Designing a small binder for ribonuclease 3

The target is ribonuclease 3 from Pseudomonadota, a bacterial enzyme that cuts double-stranded RNA. Its site is largely helical, with the aromatic side chains of Phe41, Phe49, Phe56, Tyr123 and Phe128 lying among acidic ones such as Asp53 and Glu129.

Target sequence: MTAKLERLQRALGYTFKEPALLTLALTHRSFGGRNNERLEFLGDSVLNFIIADYLFGRFEEAREGQLSRLRARMVKGVTLAEIAREFDLGEYLRLGSGEMKSGGFRRESILADALESIIGAIYLDAGFEVCADRVLNWFEARLQKLNLKDTQKDSKTRLQEYLQARQLNLPRYEVISVQGEAHAQTFHVRCEIDGLSDATEGTGSSRRVAEQKAAKQALLALGVDQ

Starting binder sequence: GKLRYMVRLYRRISPRDQATFRAALRMGYRAATGQGVSSREYMRAMRRLVYYYARVDRTAHLLFILLRNLNAEEKRELMRLV

In silico complex, binder last:
Amino acid sequence: MTAKLERLQRALGYTFKEPALLTLALTHRSFGGRNNERLEFLGDSVLNFIIADYLFGRFEEAREGQLSRLRARMVKGVTLAEIAREFDLGEYLRLGSGEMKSGGFRRESILADALESIIGAIYLDAGFEVCADRVLNWFEARLQKLNLKDTQKDSKTRLQEYLQARQLNLPRYEVISVQGEAHAQTFHVRCEIDGLSDATEGTGSSRRVAEQKAAKQALLALGVDQ
Amino acid sequence: GKLRYMVRLYRRISPRDQATFRAALRMGYRAATGQGVSSREYMRAMRRLVYYYARVDRTAHLLFILLRNLNAEEKRELMRLV
């Protein structure tokens, strides 16, 4: 166990001053009353701040909604589990026998919670600056691939939210025509909304694409987009 | 829950740091509701506070991190408690 935990610490890039914190972070609630739930809570809070702070500094022109969506993607359970698997974290988990038999060491939620718990443990053991340095190192490849374009809401959703905020009826979409061959069709769609006397239109390679374009035209006509 | 925990932390920090926290909380609420503080101004202020307290007071540091994570409704409710 001790030699095994030394391997984990090398992979993490951090050696615990209080080894009991690492053991606690690896202890799922199925194992017993003293487990990682409180460390997970702490780690979740610290992780969210670290990632938000990084994104704020990197994407200086981004609006809060874009930053929030990027942060959410970075800290969601599937992402955390991916990183946990890079450390082979499942090998180190302390699970109750029933959870172990059901393959809990591979389960996304258990792996994600353990990684957050390790973050909380590092925060307690070494403080914020060391914790932030380690977390950003673990996330580096994923953070470098981020693009603001991936965070934009589609036009249909934005139009629906605009109308609902004003207690107006939802947009009504109608396919006006479909032209072309079966594998290269062009859809022509009309969008009617309360608040515009004339319907807007869009074309595209599918009904969905055409509807998005019609919704975009509606947002422009309403003065929501420039 | 979370707000009750934050109130407990708040009660353990100095009156000076409590005043700083209340000011940051009001600033965050104004930013979240569009009341004369931009989200960018608030984020910059919170960054400075979090990094400062990281070196001087673990309890205050955690409290400011938790504040940053609150939404507008949670900030409004917390303003009633502190």
């Amino acid at each position: 166990m001790t030699a095994k935990l030394e391997r984990l610490q090398r992979a993490l890039g951090y050696t615990f001053k209080e080894p009991a914190l690492l053991t606690l972070a690896l202890t799922h609630r199925s194992f017993g009353g003293r487990n990682n739930e409180r460390l997970e809570f702490l780690g979740d809070s610290v992780l969210n701040f670290i990632i938000a702070d990084y994104l704020f500094g990197r994407f200086e022109e981004a609006r809060e909604g874009q930053l929030s969506r990027l942060r959410a993607r970075m800290v969601k359970g599937v992402t955390l589990a991916e990183i946990a698997r890079e450390f082979d974290l499942g090998e180190y988990l302390r699970l109750g026998s029933g959870e172990m038999k059901s393959g809990g060491f591979r389960r996304e939620s258990i792996l994600a919670d353990a990684l957050e718990s390790i973050i909380g443990a590092i925060y307690l053991d070494a403080g914020f600056e060391v914790c932030a340095d380690r977390v950003l190192n673990w996330f580096e490849a994923r953070l470098q691939k981020l693009n603001l374009k991936d965070t934009q809401k589609d036009s249909k959703t934005r139009l629906q939210e605009y109308l609902q905020a004003r207690q107006l009826n939802l947009p009504r979409y109608e396919v006006i025509s479909v032209q072309g061959e079966a594998h290269a069709q062009t859809f022509h769609v009309r969008c009617e909304i309360d608040g515009l006397s004339d319907a807007t239109e869009g074309t595209g390679s599918s009904r969905r694409v055409a509807e998005q374009k019609a919704a975009k035209q509606a947002l422009l006509a309403l003065g929501v987009d420039q | 829950g979370k707000l009750r925990y934050m109130v407990r932390l708040y009660r353990r920090i100095s009156p000076r740091d409590q005043a700083t926290f209340r000011a940051a909380l009001r600033m965050g609420y104004r930013a979240a509701t569009g009341q004369g503080v931009s989200s960018r101004e608030y984020m910059r202020a919170m960054r400075r506070l979090v990094y400062y307290y990281a070196r001087v007071d673990r309890t205050a540091h955690l409290l400011f991190i938790l504040l940053r994570n609150l939404n507008a409704e949670e900030k409004r409710e917390l303003m009633r408690l502190v």

The 82-residue binder faces this site mainly with its third and fourth helices. All structures here come from modelling, and their effects on binding are computed, not measured. Each candidate is made from the current lead and compared with it, beginning with the starting design.

Arg68, on the binder's fourth helix, rests against target Phe49. What happens with p.Arg68Phe?

Prediction: The candidate comes out far ahead and becomes the current lead. The new ring keeps the contact with target Phe49 and also reaches Ala52, while binder Met43 gains contact with target Phe49 and Asp53. A flat, nonpolar side chain probably covers this hydrophobic patch better than a flexible, charged one.

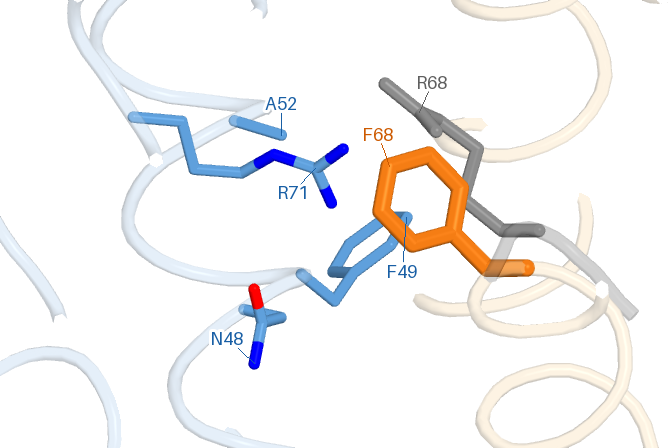
The mutation p.Arg68Phe beside target Asn48, Phe49, Ala52 and Arg71, with the old side chain gray, the new one orange and target residues blue. Dashes in these pictures mark polar contacts in a single prediction; a bond that most other predictions lack is treated as absent in the text.

On the binder's third helix, Met43 touches target Phe49, Ala52, Asp53 and Phe56, while Tyr51 meets target Phe128. How does p.Met43Leu with p.Tyr51Asn fare?

Prediction: The pair is expected to reduce affinity sharply. Leu43 retains only target Phe56, Asn51 hardly reaches Phe128, and the salt bridge from binder Arg55 to target Glu129 disappears. Lost nonpolar coverage is a likely cause, though either mutation could be responsible.

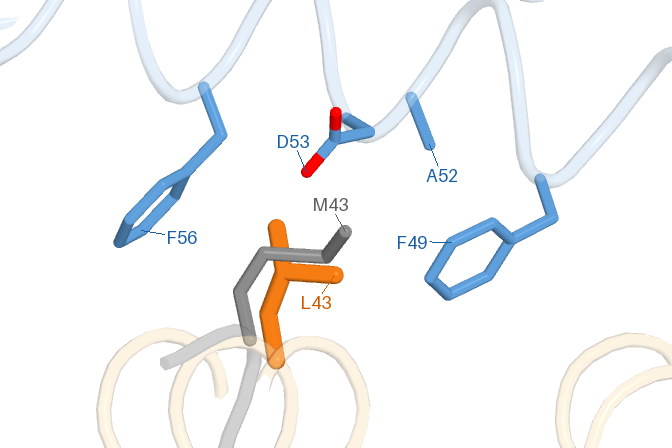
The mutation p.Met43Leu with target Phe49, Ala52, Asp53 and Phe56.

Binder Ala45 is also on the third helix and has no lasting contact with the target. What does p.Ala45Leu do?

Prediction: The mutation is predicted to be harmless but brings no gain, so it is not kept. Leucine makes no stable contact either, and extra hydrophobic surface presumably offers little without a partner.

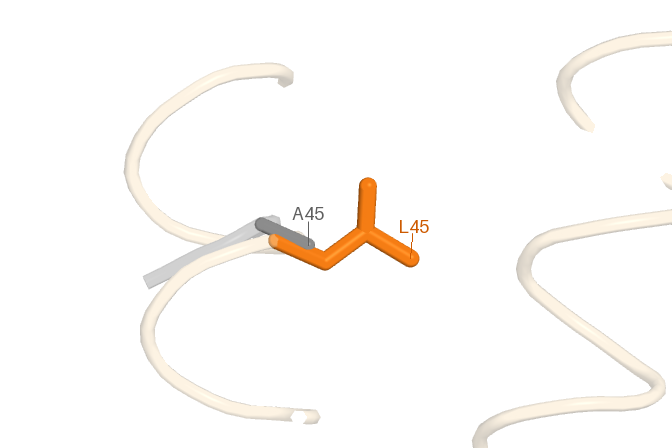
The mutation p.Ala45Leu, with no target residue near enough to draw.

Binder Tyr51 lies against target Phe128, and binder Leu62, on the fourth helix, against target Leu42. What follows from p.Tyr51Trp with p.Leu62Met?

Prediction: Predicted affinity is higher, and the current lead now carries both mutations along with Phe68. Trp51 keeps target Phe128, adds contact with Glu129 and hydrogen-bonds to Asp53, while Met62 stays against target Leu42. Binder Met43 gives up target Phe49 and Asp53. Tryptophan's broad ring and NH donor plausibly suit this mixed aromatic and acidic surface, but its share cannot be separated from methionine's.

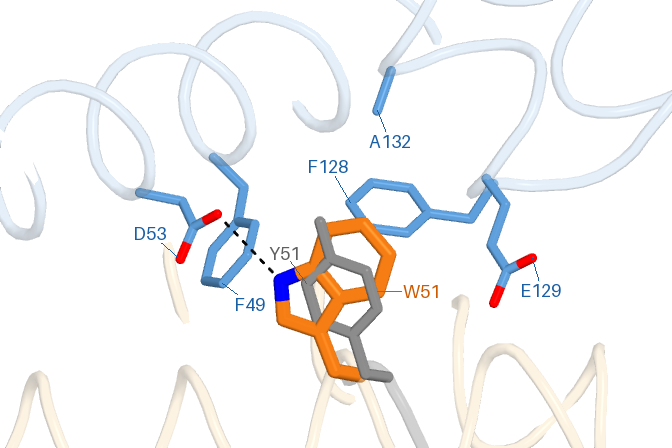
The mutation p.Tyr51Trp among target Phe49, Asp53, Phe128, Glu129 and Ala132.

Arg58, on the binder's fourth helix, touches target Tyr123 and hydrogen-bonds to the backbone of Leu124. What comes of reversing its charge with p.Arg58Glu?

Prediction: Predicted affinity is about the same, and the lead keeps arginine. Glu58 only grazes target Tyr123 and loses the hydrogen bond, suggesting that these contacts contribute little.

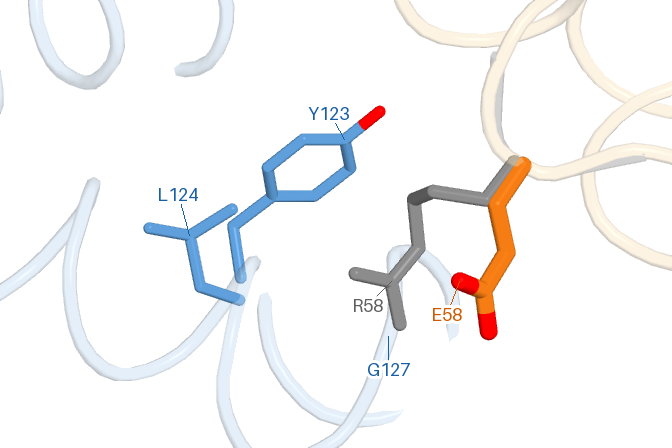
The mutation p.Arg58Glu near target Tyr123, Leu124 and Gly127.

In the current lead, binder Met43 sits against target Ala52 and Phe56. How does an aromatic ring do here, in p.Met43Phe?

Prediction: This candidate comes out behind. Phe43 keeps both partners and adds target Asp53, while the hydrogen bonding of binder Asn69 rearranges. The rigid ring may shift how the helices sit, so added contact need not mean a better fit.

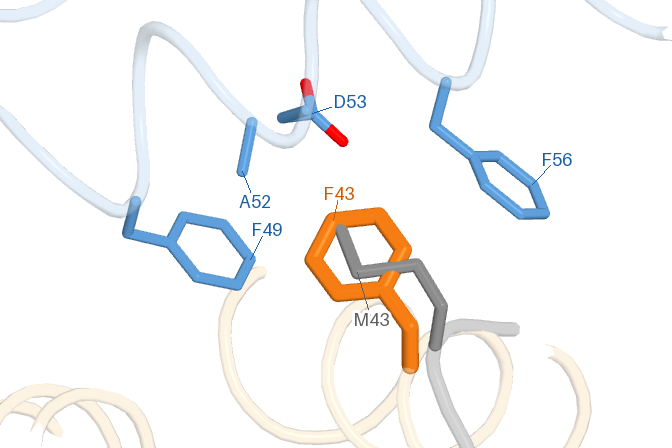
The mutation p.Met43Phe with target Phe49, Ala52, Asp53 and Phe56.

Binder Phe68 now touches target Phe49, Ala52 and Arg71, and its neighbour Asn69 hydrogen-bonds to the backbone of target Ser45. What about p.Phe68Leu with p.Asn69Met?

Prediction: Together they are predicted to be very harmful. Leu68 reaches only target Phe49, and Met69 meets target Asn48 without forming the hydrogen bond. The loss of ring coverage, of the polar anchor, or of both could account for this.

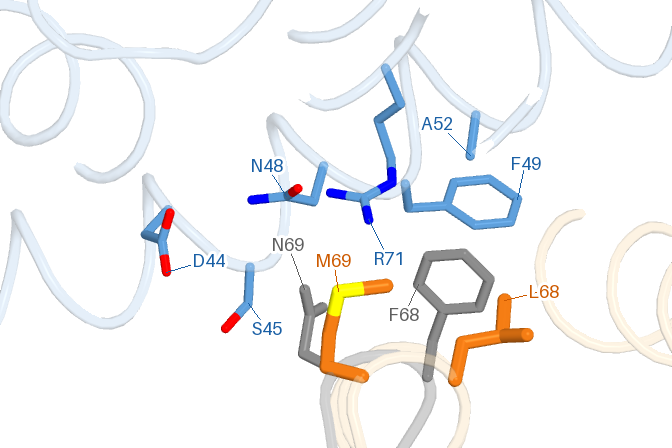
The mutations p.Phe68Leu and p.Asn69Met near target Asp44, Ser45, Asn48, Phe49, Ala52 and Arg71.

Return to binder Met43, lying against target Ala52 and Phe56. What does p.Met43Leu do on its own?

Prediction: The computed affinity is lower. Leu43 holds target Phe56 but loses Ala52. Although the two side chains are similar in size, branched leucine seems unable to match methionine's reach.

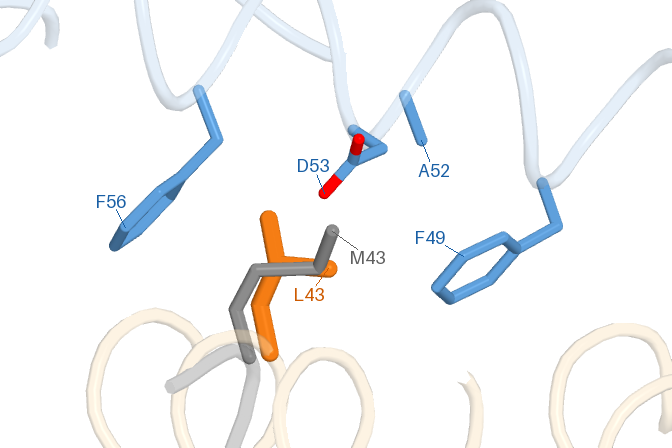
The single mutation p.Met43Leu beside target Phe49, Ala52, Asp53 and Phe56.

Met46, on the binder's third helix, just brushes target Phe49, and Ile65, on the fourth, nestles against target Ser45, Val46 and Phe49. Where does p.Met46Glu with p.Ile65Ala land?

Prediction: It falls far behind. Neither new side chain keeps a lasting contact with the target. Alanine probably leaves a gap where isoleucine sat, though a charge placed near target Phe49 may also be costly.

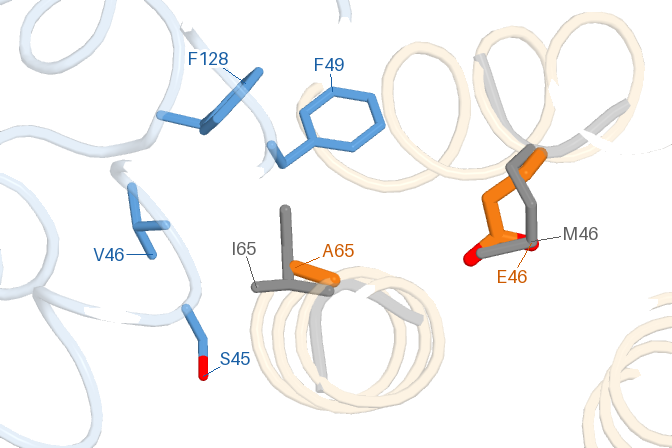
The mutations p.Ile65Ala and p.Met46Glu with target Ser45, Val46, Phe49 and Phe128.

Consider again binder Phe68, which spans target Phe49, Ala52 and Arg71. What is the effect of p.Phe68Val alone?

Prediction: Expected affinity drops steeply. Val68 touches only target Phe49, as arginine and leucine do at this position. Being hydrophobic is apparently not enough, and the ring's breadth seems to matter. Valine is also less comfortable in a helix.

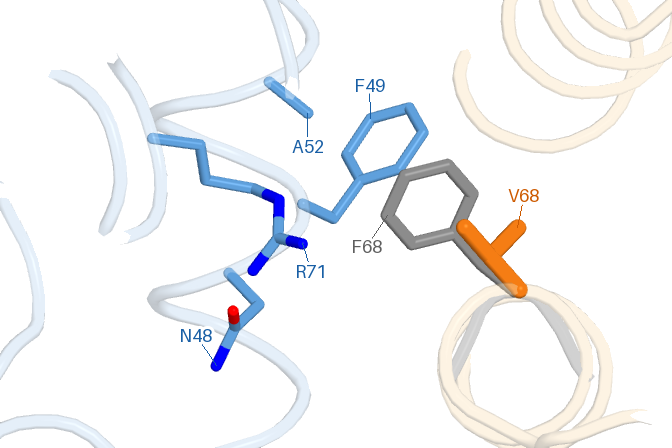
The mutation p.Phe68Val beside target Asn48, Phe49, Ala52 and Arg71.

Arg40, on the binder's third helix, leans on target Phe56 and hydrogen-bonds to the backbone of the target's loop residues Glu60 and Ala62. How does p.Arg40Lys compare?

Prediction: The two are about level, and arginine stays. Lys40 keeps the contact with target Phe56 and the bond to Glu60, losing the one to Ala62. A long side chain with a positive tip appears sufficient.

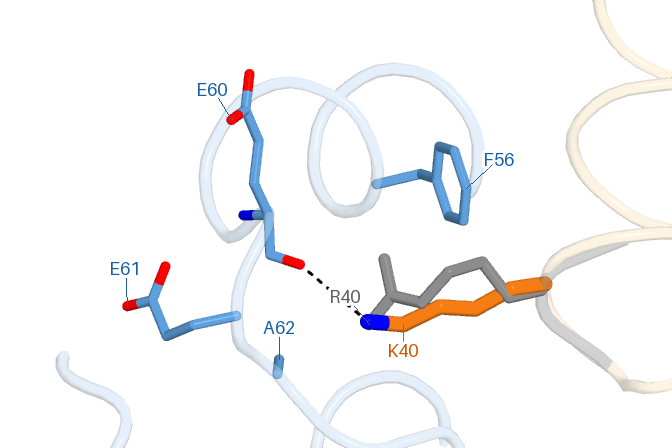
The mutation p.Arg40Lys with target Phe56, Glu60, Glu61 and Ala62.

Val50, on the binder's third helix, touches target Phe49 and Phe128. His61, on the fourth, lies against target Tyr123 and Phe128 and hydrogen-bonds to the tyrosine. What results from p.Val50Ile with p.His61Glu?

Prediction: The combination is expected to reduce affinity. Glu61 still bonds to target Tyr123 and Ile50 still meets Phe49, but both lose Phe128, as does binder Ala54. Binder Trp51 also loses its bond to target Asp53. Poorer packing around target Phe128 is a plausible cause, with neither mutation singled out.

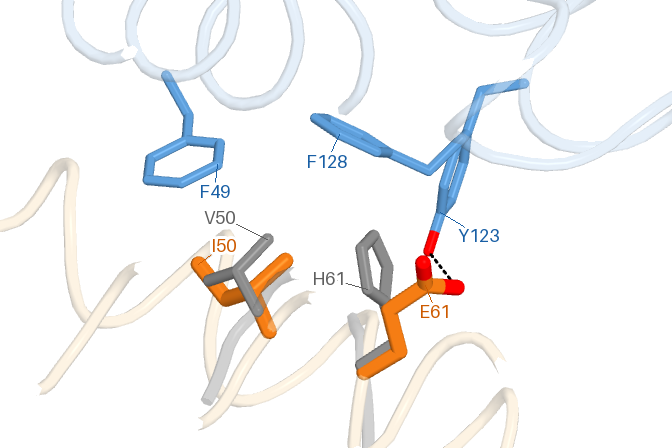
The mutations p.His61Glu and p.Val50Ile among target Phe49, Tyr123 and Phe128.

Binder His61 hydrogen-bonds to target Tyr123, and binder Asn69 to the backbone of target Ser45. What if both change, through p.His61Arg and p.Asn69His?

Prediction: Predicted affinity is much lower. The model cannot place this binder reliably, so its contacts offer no explanation. Disturbing polar anchors at separate points along the fourth helix is only a possible reason.

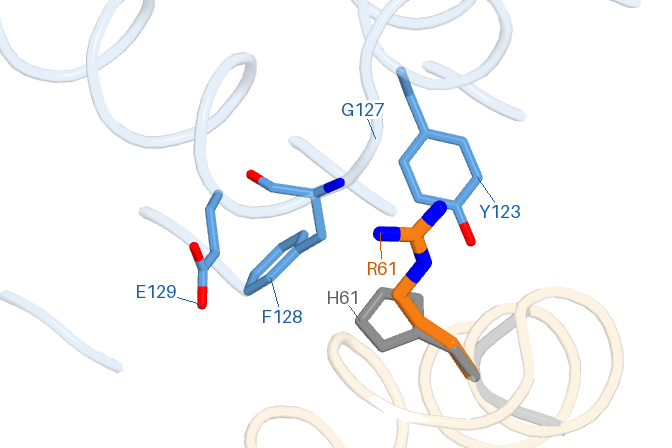
The mutation p.His61Arg, laid onto the earlier design's pose, with target Tyr123, Gly127, Phe128 and Glu129.

Take binder Met43 again, with its partners Ala52 and Phe56 on the target. What does p.Met43Tyr bring?

Prediction: It is predicted to be strongly harmful. Tyr43 keeps both partners and hydrogen-bonds to the backbone of target Asp53, but binder Asn69 loses its bond to the backbone of target Ser45, as it does with Phe43. Given the leucine and phenylalanine results, this spot seems to suit a slender, flexible chain, although the contacts do not explain why tyrosine costs so much.

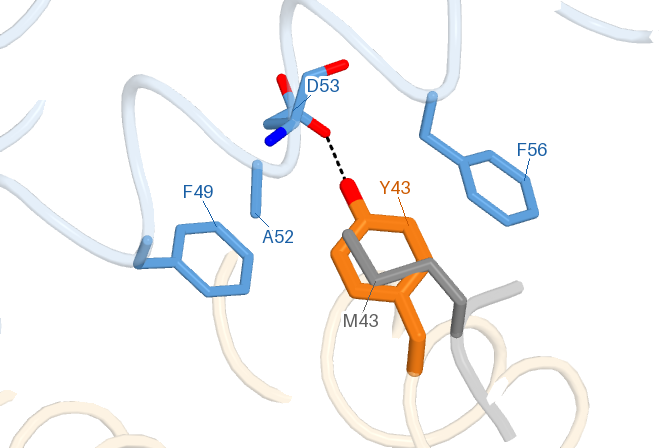
The mutation p.Met43Tyr with target Phe49, Ala52, Asp53 and Phe56.

On the binder's fourth helix, His61 meets target Tyr123 and Phe128, and Leu66 rests on target Phe41. How does p.His61Lys with p.Leu66His turn out?

Prediction: The candidate ends up well behind. Lys61 touches both of its target rings but makes no hydrogen bond to Tyr123. His66 keeps target Phe41 and gains a bond to Ser45, while binder Trp51 loses its bond to target Asp53. The missing bonds may be to blame, or the more polar side chain against target Phe41.

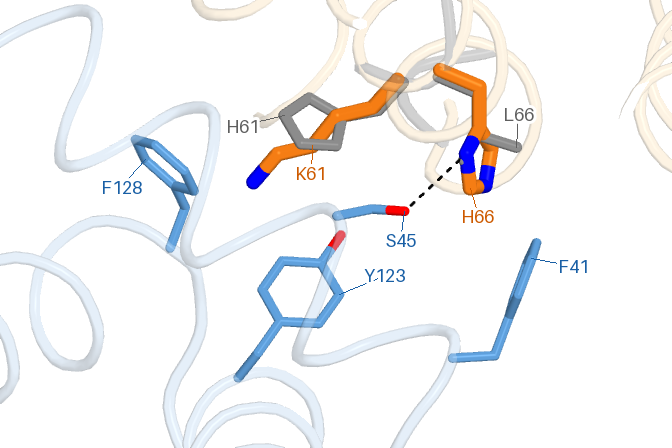
The mutations p.His61Lys and p.Leu66His, with the old binder laid onto the new pose, near target Phe41, Ser45, Tyr123 and Phe128.

On the binder's third helix, Arg44 touches target Phe56, and Val50 meets target Phe49 and Phe128. What do p.Arg44Pro and p.Val50Leu do together?

Prediction: They are expected to reduce affinity. Pro44 still touches target Phe56, but Leu50 loses Phe128, and binder Arg40 lets go of target Phe56, Glu60 and Ala62. Proline cannot donate a backbone hydrogen bond and may distort the helix, though leucine could share the blame.

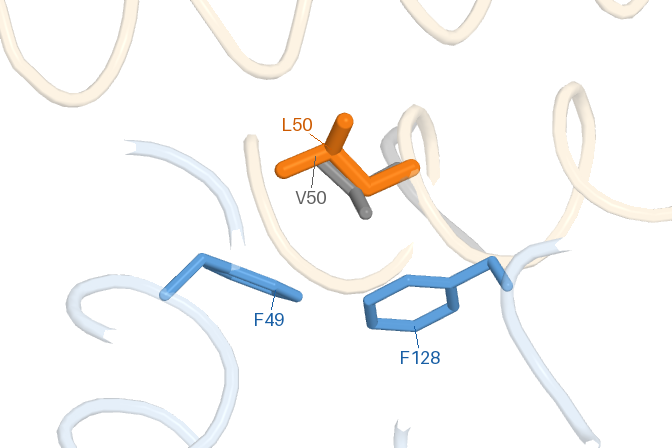
The mutation p.Val50Leu with target Phe49 and Phe128.

The best design overall carries p.Arg68Phe, p.Tyr51Trp and p.Leu62Met. It comes out far ahead of the starting binder in the prediction, and its interface is modelled with confidence.

Final binder sequence: GKLRYMVRLYRRISPRDQATFRAALRMGYRAATGQGVSSREYMRAMRRLVWYYARVDRTAHMLFILLFNLNAEEKRELMRLV

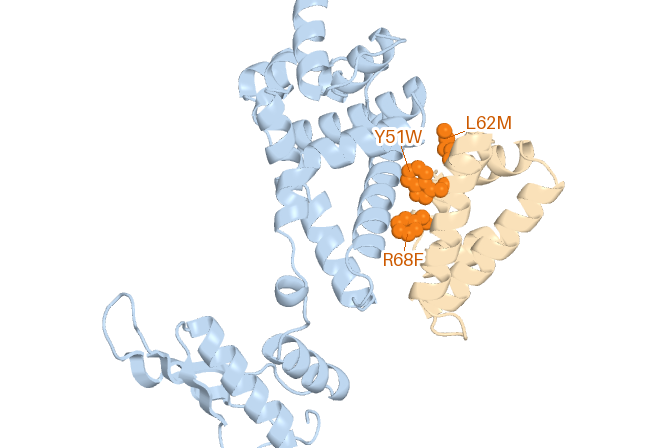
The whole final complex, with the target pale blue, the binder pale orange and the side chains that differ from the start shown as orange spheres.

So what does this target want from a binder? The predictions favor well-fitted nonpolar coverage of its aromatic residues. The clearest preferences are for a phenylalanine ring at binder position 68, across target Phe49, Ala52 and Arg71, and flexible methionine at binder position 43, against target Ala52 and Phe56.

With evidence only from paired mutations, the predictions also favor binder Trp51 and compact Val50 at target Phe128, and the nonpolar binder residues Met62, Ile65 and Leu66 against target Leu42, Val46 and Phe41 respectively. The same caveat covers binder His61 and Asn69, which hydrogen-bond to target Tyr123 and Ser45. Binder Arg47 and Arg55 form modelled salt bridges with target Asp53 and Glu129, but are never varied. Binder position 40 accepts arginine or lysine, and positions 45 and 58 tolerate the changes tried.

On the binder, the predictions argue against a small aliphatic side chain at 68 and against leucine or an aromatic ring at 43. More tentatively, they discourage shrinking 51 or 65, enlarging 50, replacing the hydrogen-bonding residues at 61 and 69, or putting proline into the third helix.